# Shaping a Minibinder for a Helix-Turn-Helix Domain

The binder covered a patch of short helices and connecting loops, where small alanines and serines lay between charged side chains. This surface belonged to an HTH cro/C1-type domain-containing protein from Actinomycetes.

Target: MPRRERPLDPGDSDLLRFATDLRRLREKAGGPSYRAMATRAHYSAASLSEAAGGRRLPTRSLTLAYVRVCGGNLAEWEQRWRRLVSGACPVRRPCC

Starting 91-residue minibinder: LPNIFVYEDDDYRIRIEAVDEEFGRFIGEAVYRDENGNRREETYEFEILYGNVYYFDENGNIYEYDEDDPEYDPVFRLLVRLLLEFYRRLQ

The two are predicted to dock like this:
Amino acid sequence: MPRRERPLDPGDSDLLRFATDLRRLREKAGGPSYRAMATRAHYSAASLSEAAGGRRLPTRSLTLAYVRVCGGNLAEWEQRWRRLVSGACPVRRPCC
Amino acid sequence: LPNIFVYEDDDYRIRIEAVDEEFGRFIGEAVYRDENGNRREETYEFEILYGNVYYFDENGNIYEYDEDDPEYDPVFRLLVRLLLEFYRRLQ
């Protein structure tokens, strides 16, 4: 049986970078399996794996659950997520 | 109440149970005889998300099923096919 996480495709560079950084965050947290993360995140292991799959942008809630379980900075990652939803708008609002 | 699907032919007895409908979790069991005549009993855990089948290794790592991968055993391919048939009935 295949035993490696699917390699990230060279596609949407912002989405690919987001997925790569989620995978790095998981590695820095000690590399917990997605099954182990699922219990603490209250998301399925498949959902958490797909969040770092680079094929689609995960929802805000799924992103923050992934980041929380891995000990990441929630405010920083929410801001990154919002930029991707907005299509990386060049004009930023100060209060965001 | 768990939903259970049972399949049996001359070669395989297969049981699939939906164990968490919210997270799309299933358990599949297969009983068959190998080429030496020995009884084998195998258990697999699955998740289905967006119609795609995911399975786990013994360490809790998750993998996406790829029907074009030539390395799967025939019993595993049958199990996944039956899982998808059962899943469609639950929709």

The binder's strands lay across the target's Ala45 and Ala46, with the target's Arg35 and Glu50 on the flanks. All structures and outcomes here were computed, and no binding was measured. Each step changed the best design so far and was compared with it; swapped residues always belonged to the binder.

## Step 1: Position 54

Phenylalanine went in place of Tyr54, a strand residue that touched the target's Ala46 and hydrogen-bonded to its Glu50. The ranking was essentially unchanged, and the swap was not kept. The ring still met both residues, so the hydroxyl appeared dispensable.

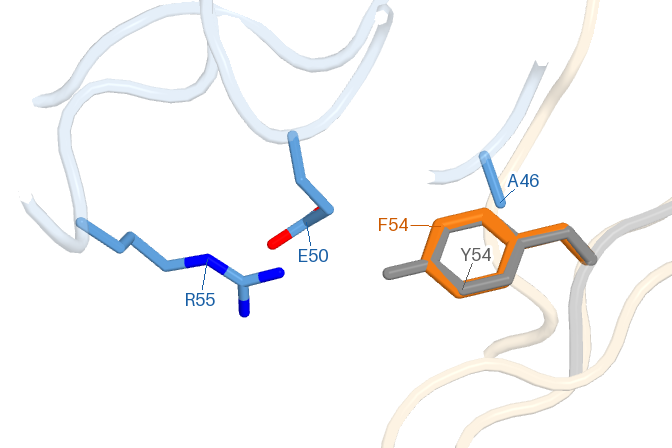
Phenylalanine in place of Tyr54 near Ala46 and Glu50, with the old side chain gray, the new one orange and target residues blue. Throughout, dashed lines are the polar contacts of just the one model drawn; the text goes by what most predictions agree on, which may be fewer bonds.

## Step 2: Position 60

Aspartate was tried in place of Gly60, which only grazed the target's Ser33, Tyr34 and Arg35. The design ranked higher and became the best so far. Asp60 hydrogen-bonded to Ser33 and formed a salt bridge with Arg35, so a short acid probably supplied partners that glycine could not. Elsewhere, binder Tyr55 gained a hydrogen bond to target Arg3, while binder Arg25 came near the like-charged Arg35.

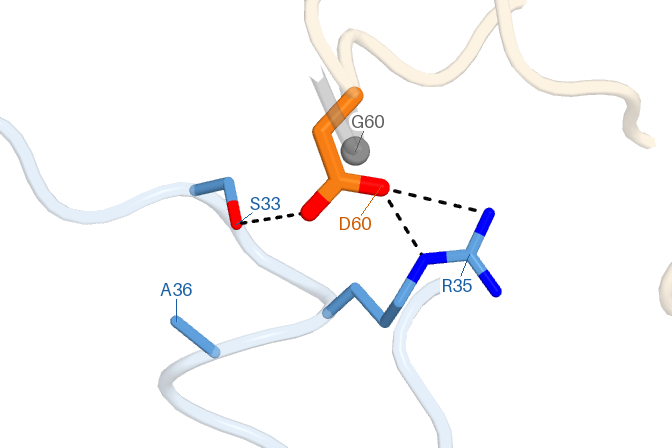
Aspartate in place of Gly60, with target Ser33 and Arg35.

## Step 3: Positions 55 and 60

This step put aspartate in place of Tyr55, which bonded to target Arg3, and leucine in place of Asp60, the partner of target Ser33 and Arg35. The pair was computed to be strongly unfavorable. Asp55 took over a salt bridge to Arg3 as binder Asp69 lost one, and Leu60 merely leaned against Arg35. Losing Asp60's polar bonds was a plausible, though not isolated, cause.

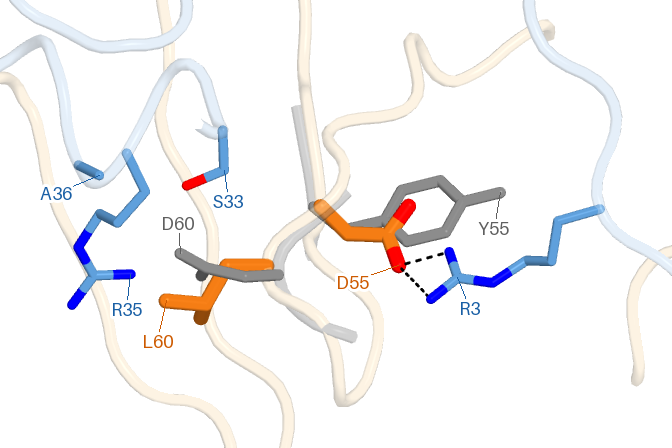
Leucine in place of Asp60 and aspartate in place of Tyr55, with target Arg3, Ser33 and Arg35.

## Step 4: Positions 47 and 89

Tyrosine went in place of Glu47, which hydrogen-bonded to the backbone of target Ala45 and Ala46, and leucine in place of Arg89, a helix residue without lasting target contact. The variant ranked far lower and could not be placed reliably on the target. Those alanines began a helix, where exposed backbone NH groups welcome a carboxylate, so Glu47 may have served as a cap.

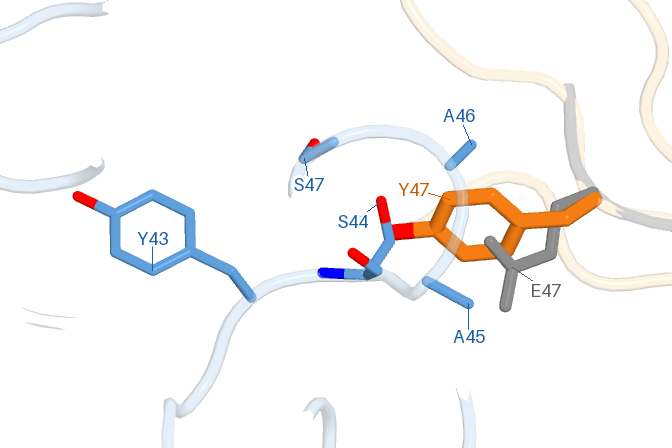
Tyrosine in place of Glu47, overlaid on the earlier pose near target Ala45 and Ala46.

## Step 5: Positions 47 and 49

Isoleucine was tried in place of the backbone-binding Glu47, with phenylalanine in place of Leu49, which lay against target Ala46, Ser47 and Glu50. The result ranked much lower, with no dependable binding geometry. Isoleucine's side chain could not accept hydrogen bonds, though the bulkier Phe49 may also have mattered.

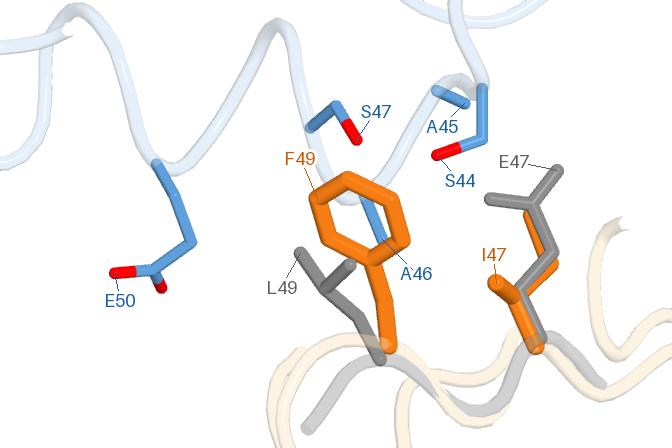
Isoleucine in place of Glu47 and phenylalanine in place of Leu49, overlaid on the earlier pose near target Ala46 and Ser47.

## Step 6: Position 60

Lysine went in place of Asp60, the acid beside target Ser33 and Arg35. This was computed to be highly unfavorable, and the binder's placement became uncertain. Reversing the charge probably turned attraction to Arg35 into repulsion.

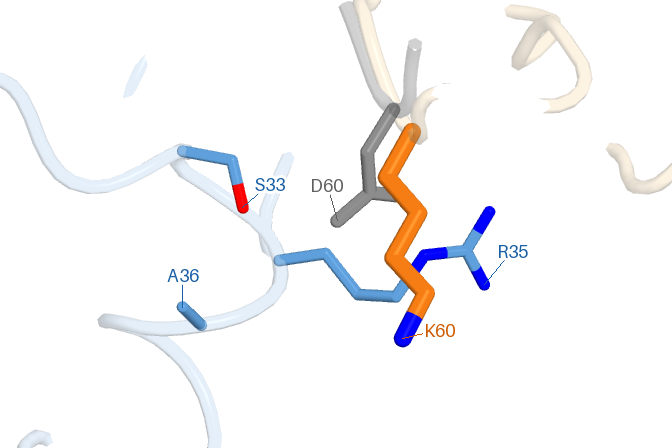
Lysine in place of Asp60, overlaid on the earlier pose near target Ser33 and Arg35.

## Step 7: Position 62

Tryptophan was put in place of Ile62, a strand residue nestled against target Tyr34, Ala45 and Ala46. The design ranked far lower. No trustworthy arrangement emerged, perhaps because the indole was too large for that space.

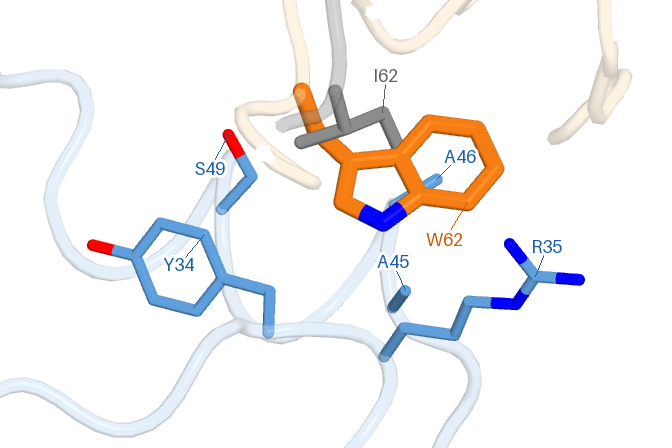
Tryptophan in place of Ile62, with target Tyr34, Ala45 and Ala46.

## Step 8: Positions 47 and 60

Valine went in place of Glu47, which held the target's alanine backbone, and tyrosine in place of Asp60, which held its Ser33 and Arg35. Together they were computed to be very unfavorable, leaving the complex poorly defined. Both carboxylates were gone, and either loss could have been responsible.

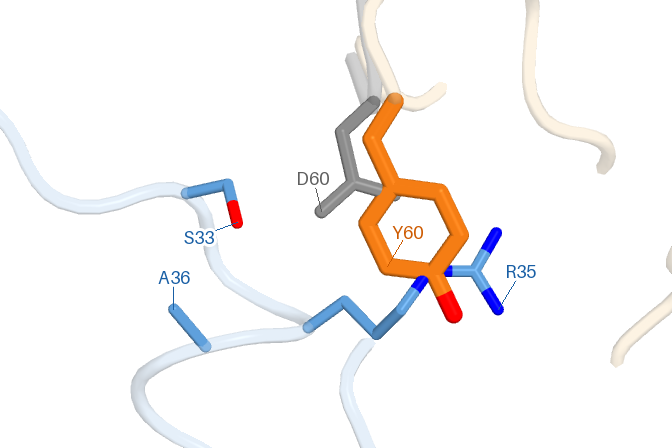
Tyrosine in place of Asp60, overlaid on the earlier pose near target Ser33 and Arg35.

## Step 9: Positions 47 and 49

Tyrosine in place of Glu47, at the target's helix start, was combined with valine in place of Leu49, beside target Ala46, Ser47 and Glu50. This ranked much lower, with no reliable placement. Position 49 had now been both enlarged and shrunk, but always without Glu47, so its own preference remained unknown.

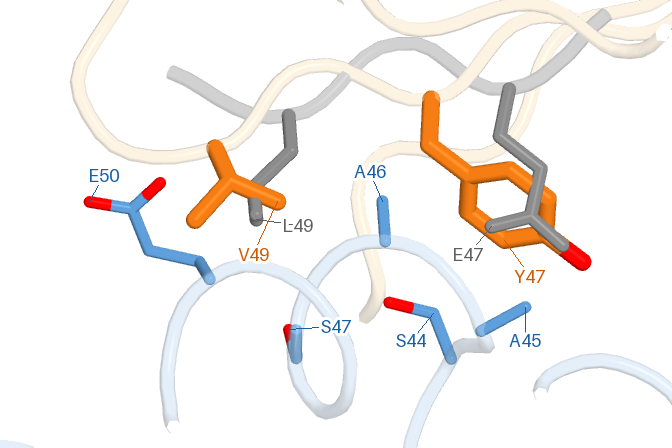
Tyrosine in place of Glu47 and valine in place of Leu49, with target Ala45, Ala46 and Ser47.

## Step 10: Positions 50 and 54

Glutamine went in place of Tyr50, a loop residue resting on target Arg56, and phenylalanine in place of Tyr54, beside target Ala46 and Glu50. The design ranked higher, and both swaps were carried forward. Gln50 hydrogen-bonded to Arg56 and Phe54 kept both neighbors, although binder Phe23 lost target His42. The neutral result of step 1 pointed toward Gln50, but that swap was never tested alone.

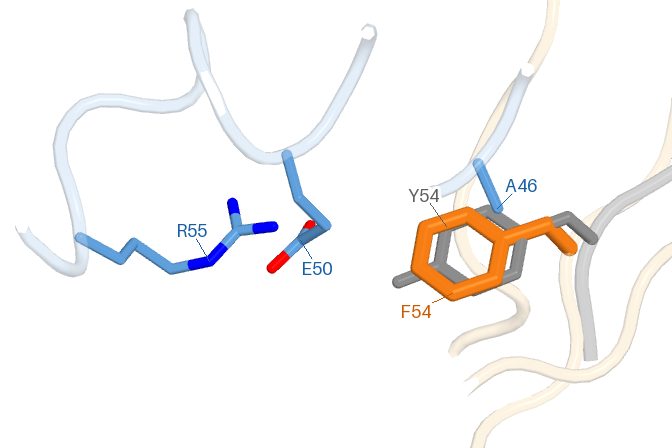
Phenylalanine in place of Tyr54, with target Ala46 and Glu50.

## Step 11: Positions 45 and 47

Aspartate was tried in place of Glu45, which formed a salt bridge with target Arg35, and serine in place of the backbone-binding Glu47. The pair ranked far lower and gave no convincing complex. Serine can accept hydrogen bonds, but it was uncharged and perhaps too short; the shortening at position 45 may also have contributed.

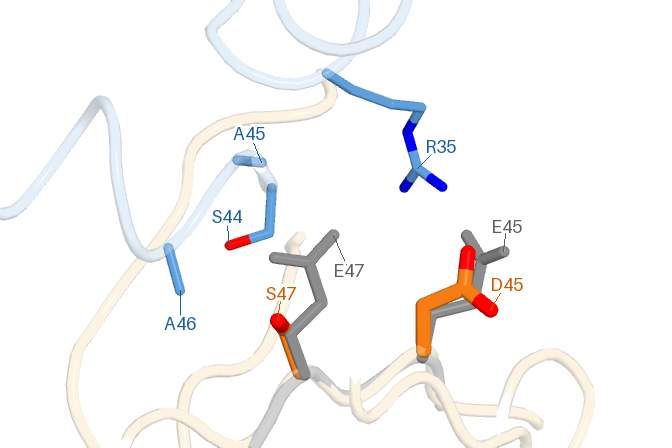
Aspartate in place of Glu45 and serine in place of Glu47, overlaid on the earlier pose near target Arg35, Ala45 and Ala46.

## Step 12: Positions 45 and 62

Aspartate went in place of Glu45, the partner of target Arg35, and valine in place of Ile62, beside target Tyr34, Ala45 and Ala46. The combination was computed to be strongly unfavorable. Asp45 kept the salt bridge, whereas Val62 touched target Tyr34 and Ser49 but neither alanine. Poorer packing was a likely explanation, although the swaps were not separated.

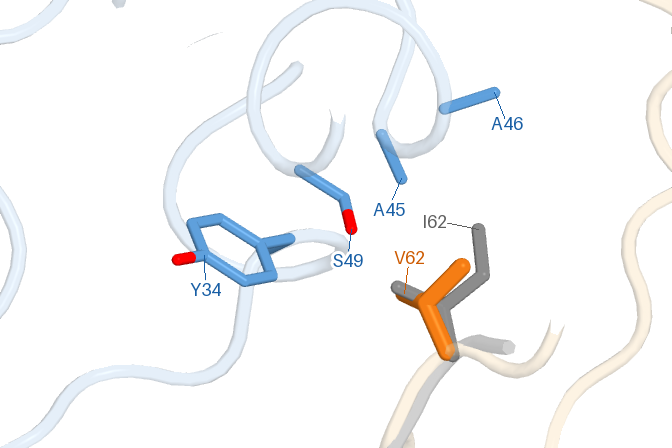
Valine in place of Ile62, with target Tyr34, Ala45, Ala46 and Ser49.

## Step 13: Positions 47 and 50

Leucine was put in place of Glu47, bonded to the target's backbone, and tyrosine in place of Gln50, bonded to target Arg56. The variant ranked much lower, its position unresolved. Earlier designs had accommodated Tyr50, so suspicion fell on leucine, which approached glutamate's size without its polar tip.

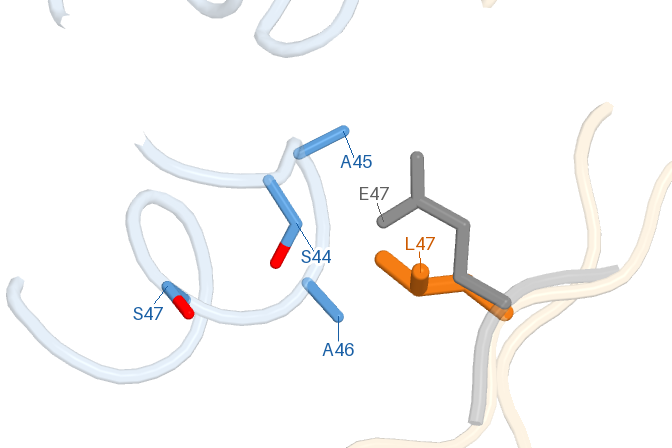
Leucine in place of Glu47, overlaid on the earlier pose near target Ala45 and Ala46.

## Step 14: Positions 23 and 60

Valine went in place of Phe23, a loop residue covering target Ala38, Tyr43 and Ser44, and histidine in place of Asp60, beside target Ser33 and Arg35. The design ranked far lower. Val23 reached only Ser44, while His60 hydrogen-bonded to Arg35 but gave up the salt bridge and Ser33. Both losses probably counted.

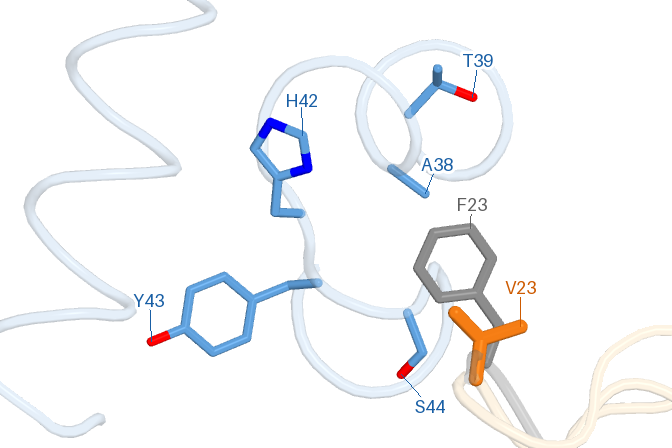
Valine in place of Phe23, with target Ala38, Tyr43 and Ser44.

## Step 15: Positions 23 and 45

Tyrosine was tried in place of Phe23, over target Ala38, Tyr43 and Ser44, with arginine in place of Glu45, opposite target Arg35. This was computed to be unfavorable. Tyr23 lost Ala38, Arg45 brought a like charge near Arg35, and binder Asp60 let go of target Ser33. Repulsion plausibly explained part of the decline.

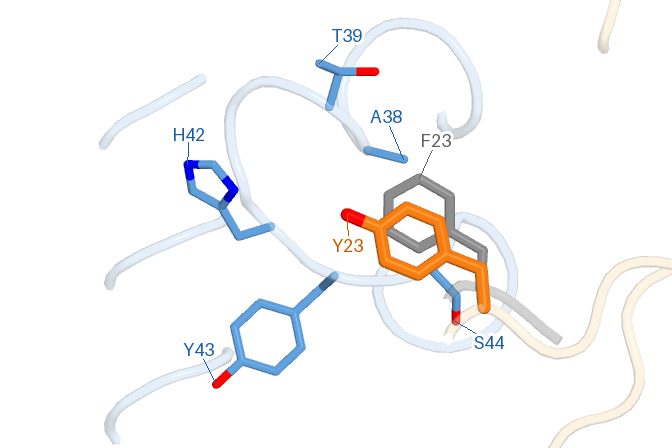
Tyrosine in place of Phe23, with target Ala38, Tyr43 and Ser44.

## Step 16: Positions 23 and 45

Valine went in place of Phe23, on the same target patch, and glutamine in place of Glu45, the partner of target Arg35. The pair ranked lower. Val23 again met only target Ser44, and Gln45 traded the salt bridge for a hydrogen bond. The drop was milder than in step 14, suggesting that the charge at position 60 mattered more than that at 45.

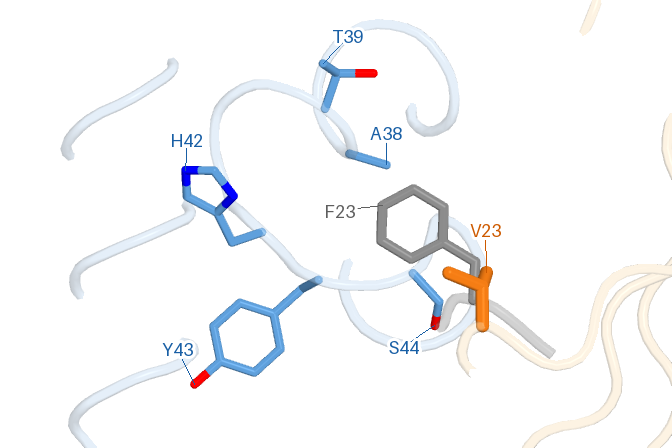
Valine in place of Phe23, with target Ala38, Tyr43 and Ser44.

## Step 17: Position 47

Tyrosine alone was put in place of Glu47, the backbone partner of target Ala45 and Ala46. It ranked far lower, and no reliable complex was predicted. This swap therefore sufficed for a drop like those of steps 4 and 9, supporting the proposed capping role.

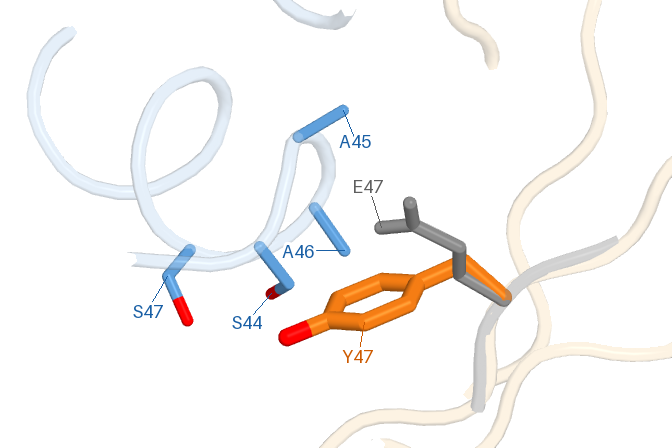
Tyrosine in place of Glu47, overlaid on the earlier pose near target Ala45 and Ala46.

## Step 18: Positions 1 and 64

Glycine went in place of Leu1, which had no lasting target contact, and proline in place of Glu64, a strand residue that paired with target Arg55 but lay near the like-charged target Glu50. The design ranked higher, and both swaps were kept. Neither new residue steadily touched the target, but binder Phe23 gained target Thr39 and His42. Relief of repulsion may have outweighed the lost salt bridge, though neither swap was isolated.

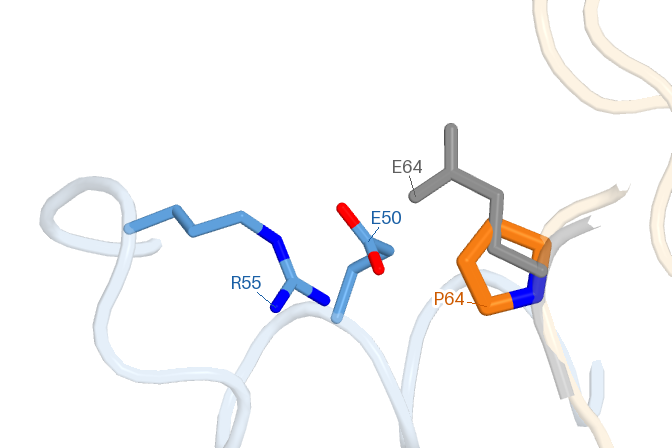
Proline in place of Glu64, with target Glu50 and Arg55.

## Step 19: Positions 50 and 54

Tyrosine was tried in place of Gln50, by then only brushing target Arg56, and methionine in place of Phe54, against target Ala46 and Glu50. The variant ranked lower. Tyr50 made no persistent contact and Met54 retained only Ala46, hinting that a ring covered this surface better, though either swap could have been responsible.

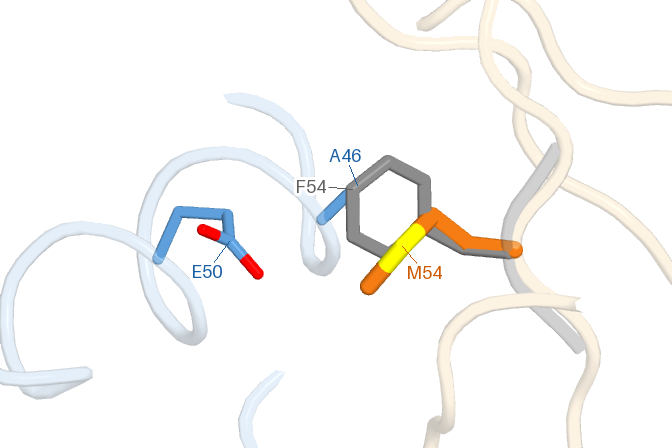
Methionine in place of Phe54, with target Ala46 and Glu50.

## What the target wanted

The best design overall came from step 18 and carried Gly1, Gln50, Phe54, Asp60 and Pro64. It ranked far higher than the start, with a confidently predicted interface.

Final design: GPNIFVYEDDDYRIRIEAVDEEFGRFIGEAVYRDENGNRREETYEFEILQGNVFYFDENDNIYPYDEDDPEYDPVFRLLVRLLLEFYRRLQ

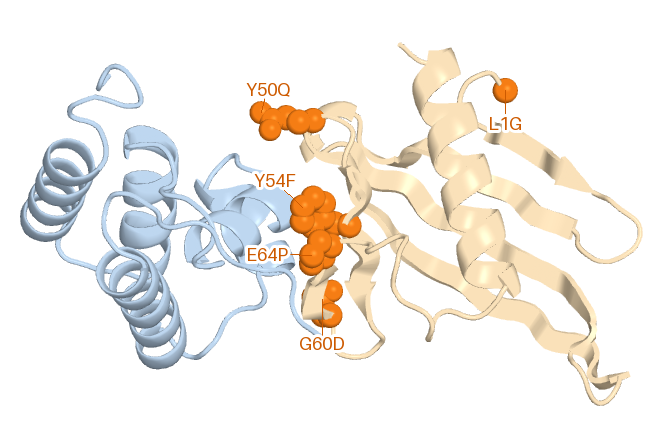
The final complex, with the target pale blue, the binder pale orange and side chains that differ from the start as orange spheres.

The predictions favored acids at three binder positions: Glu47 against the backbone of target Ala45 and Ala46, Asp60 beside target Ser33 and Arg35, and Glu45 also facing Arg35. Binder Ile62, Leu49, Phe54 and the untested Phe56 made a nonpolar cover around the target's alanines, with either phenylalanine or tyrosine acceptable at 54. Binder Phe23 covered target Ala38, Thr39 and the loop from His42 to Ser44.

The predictions argued against replacing Glu47, introducing positive charge near target Arg35, and putting tryptophan at binder position 62. More tentatively, because the swaps came in pairs, they also disfavored shrinking positions 23 or 62 and leaving an acid at 64 near target Glu50.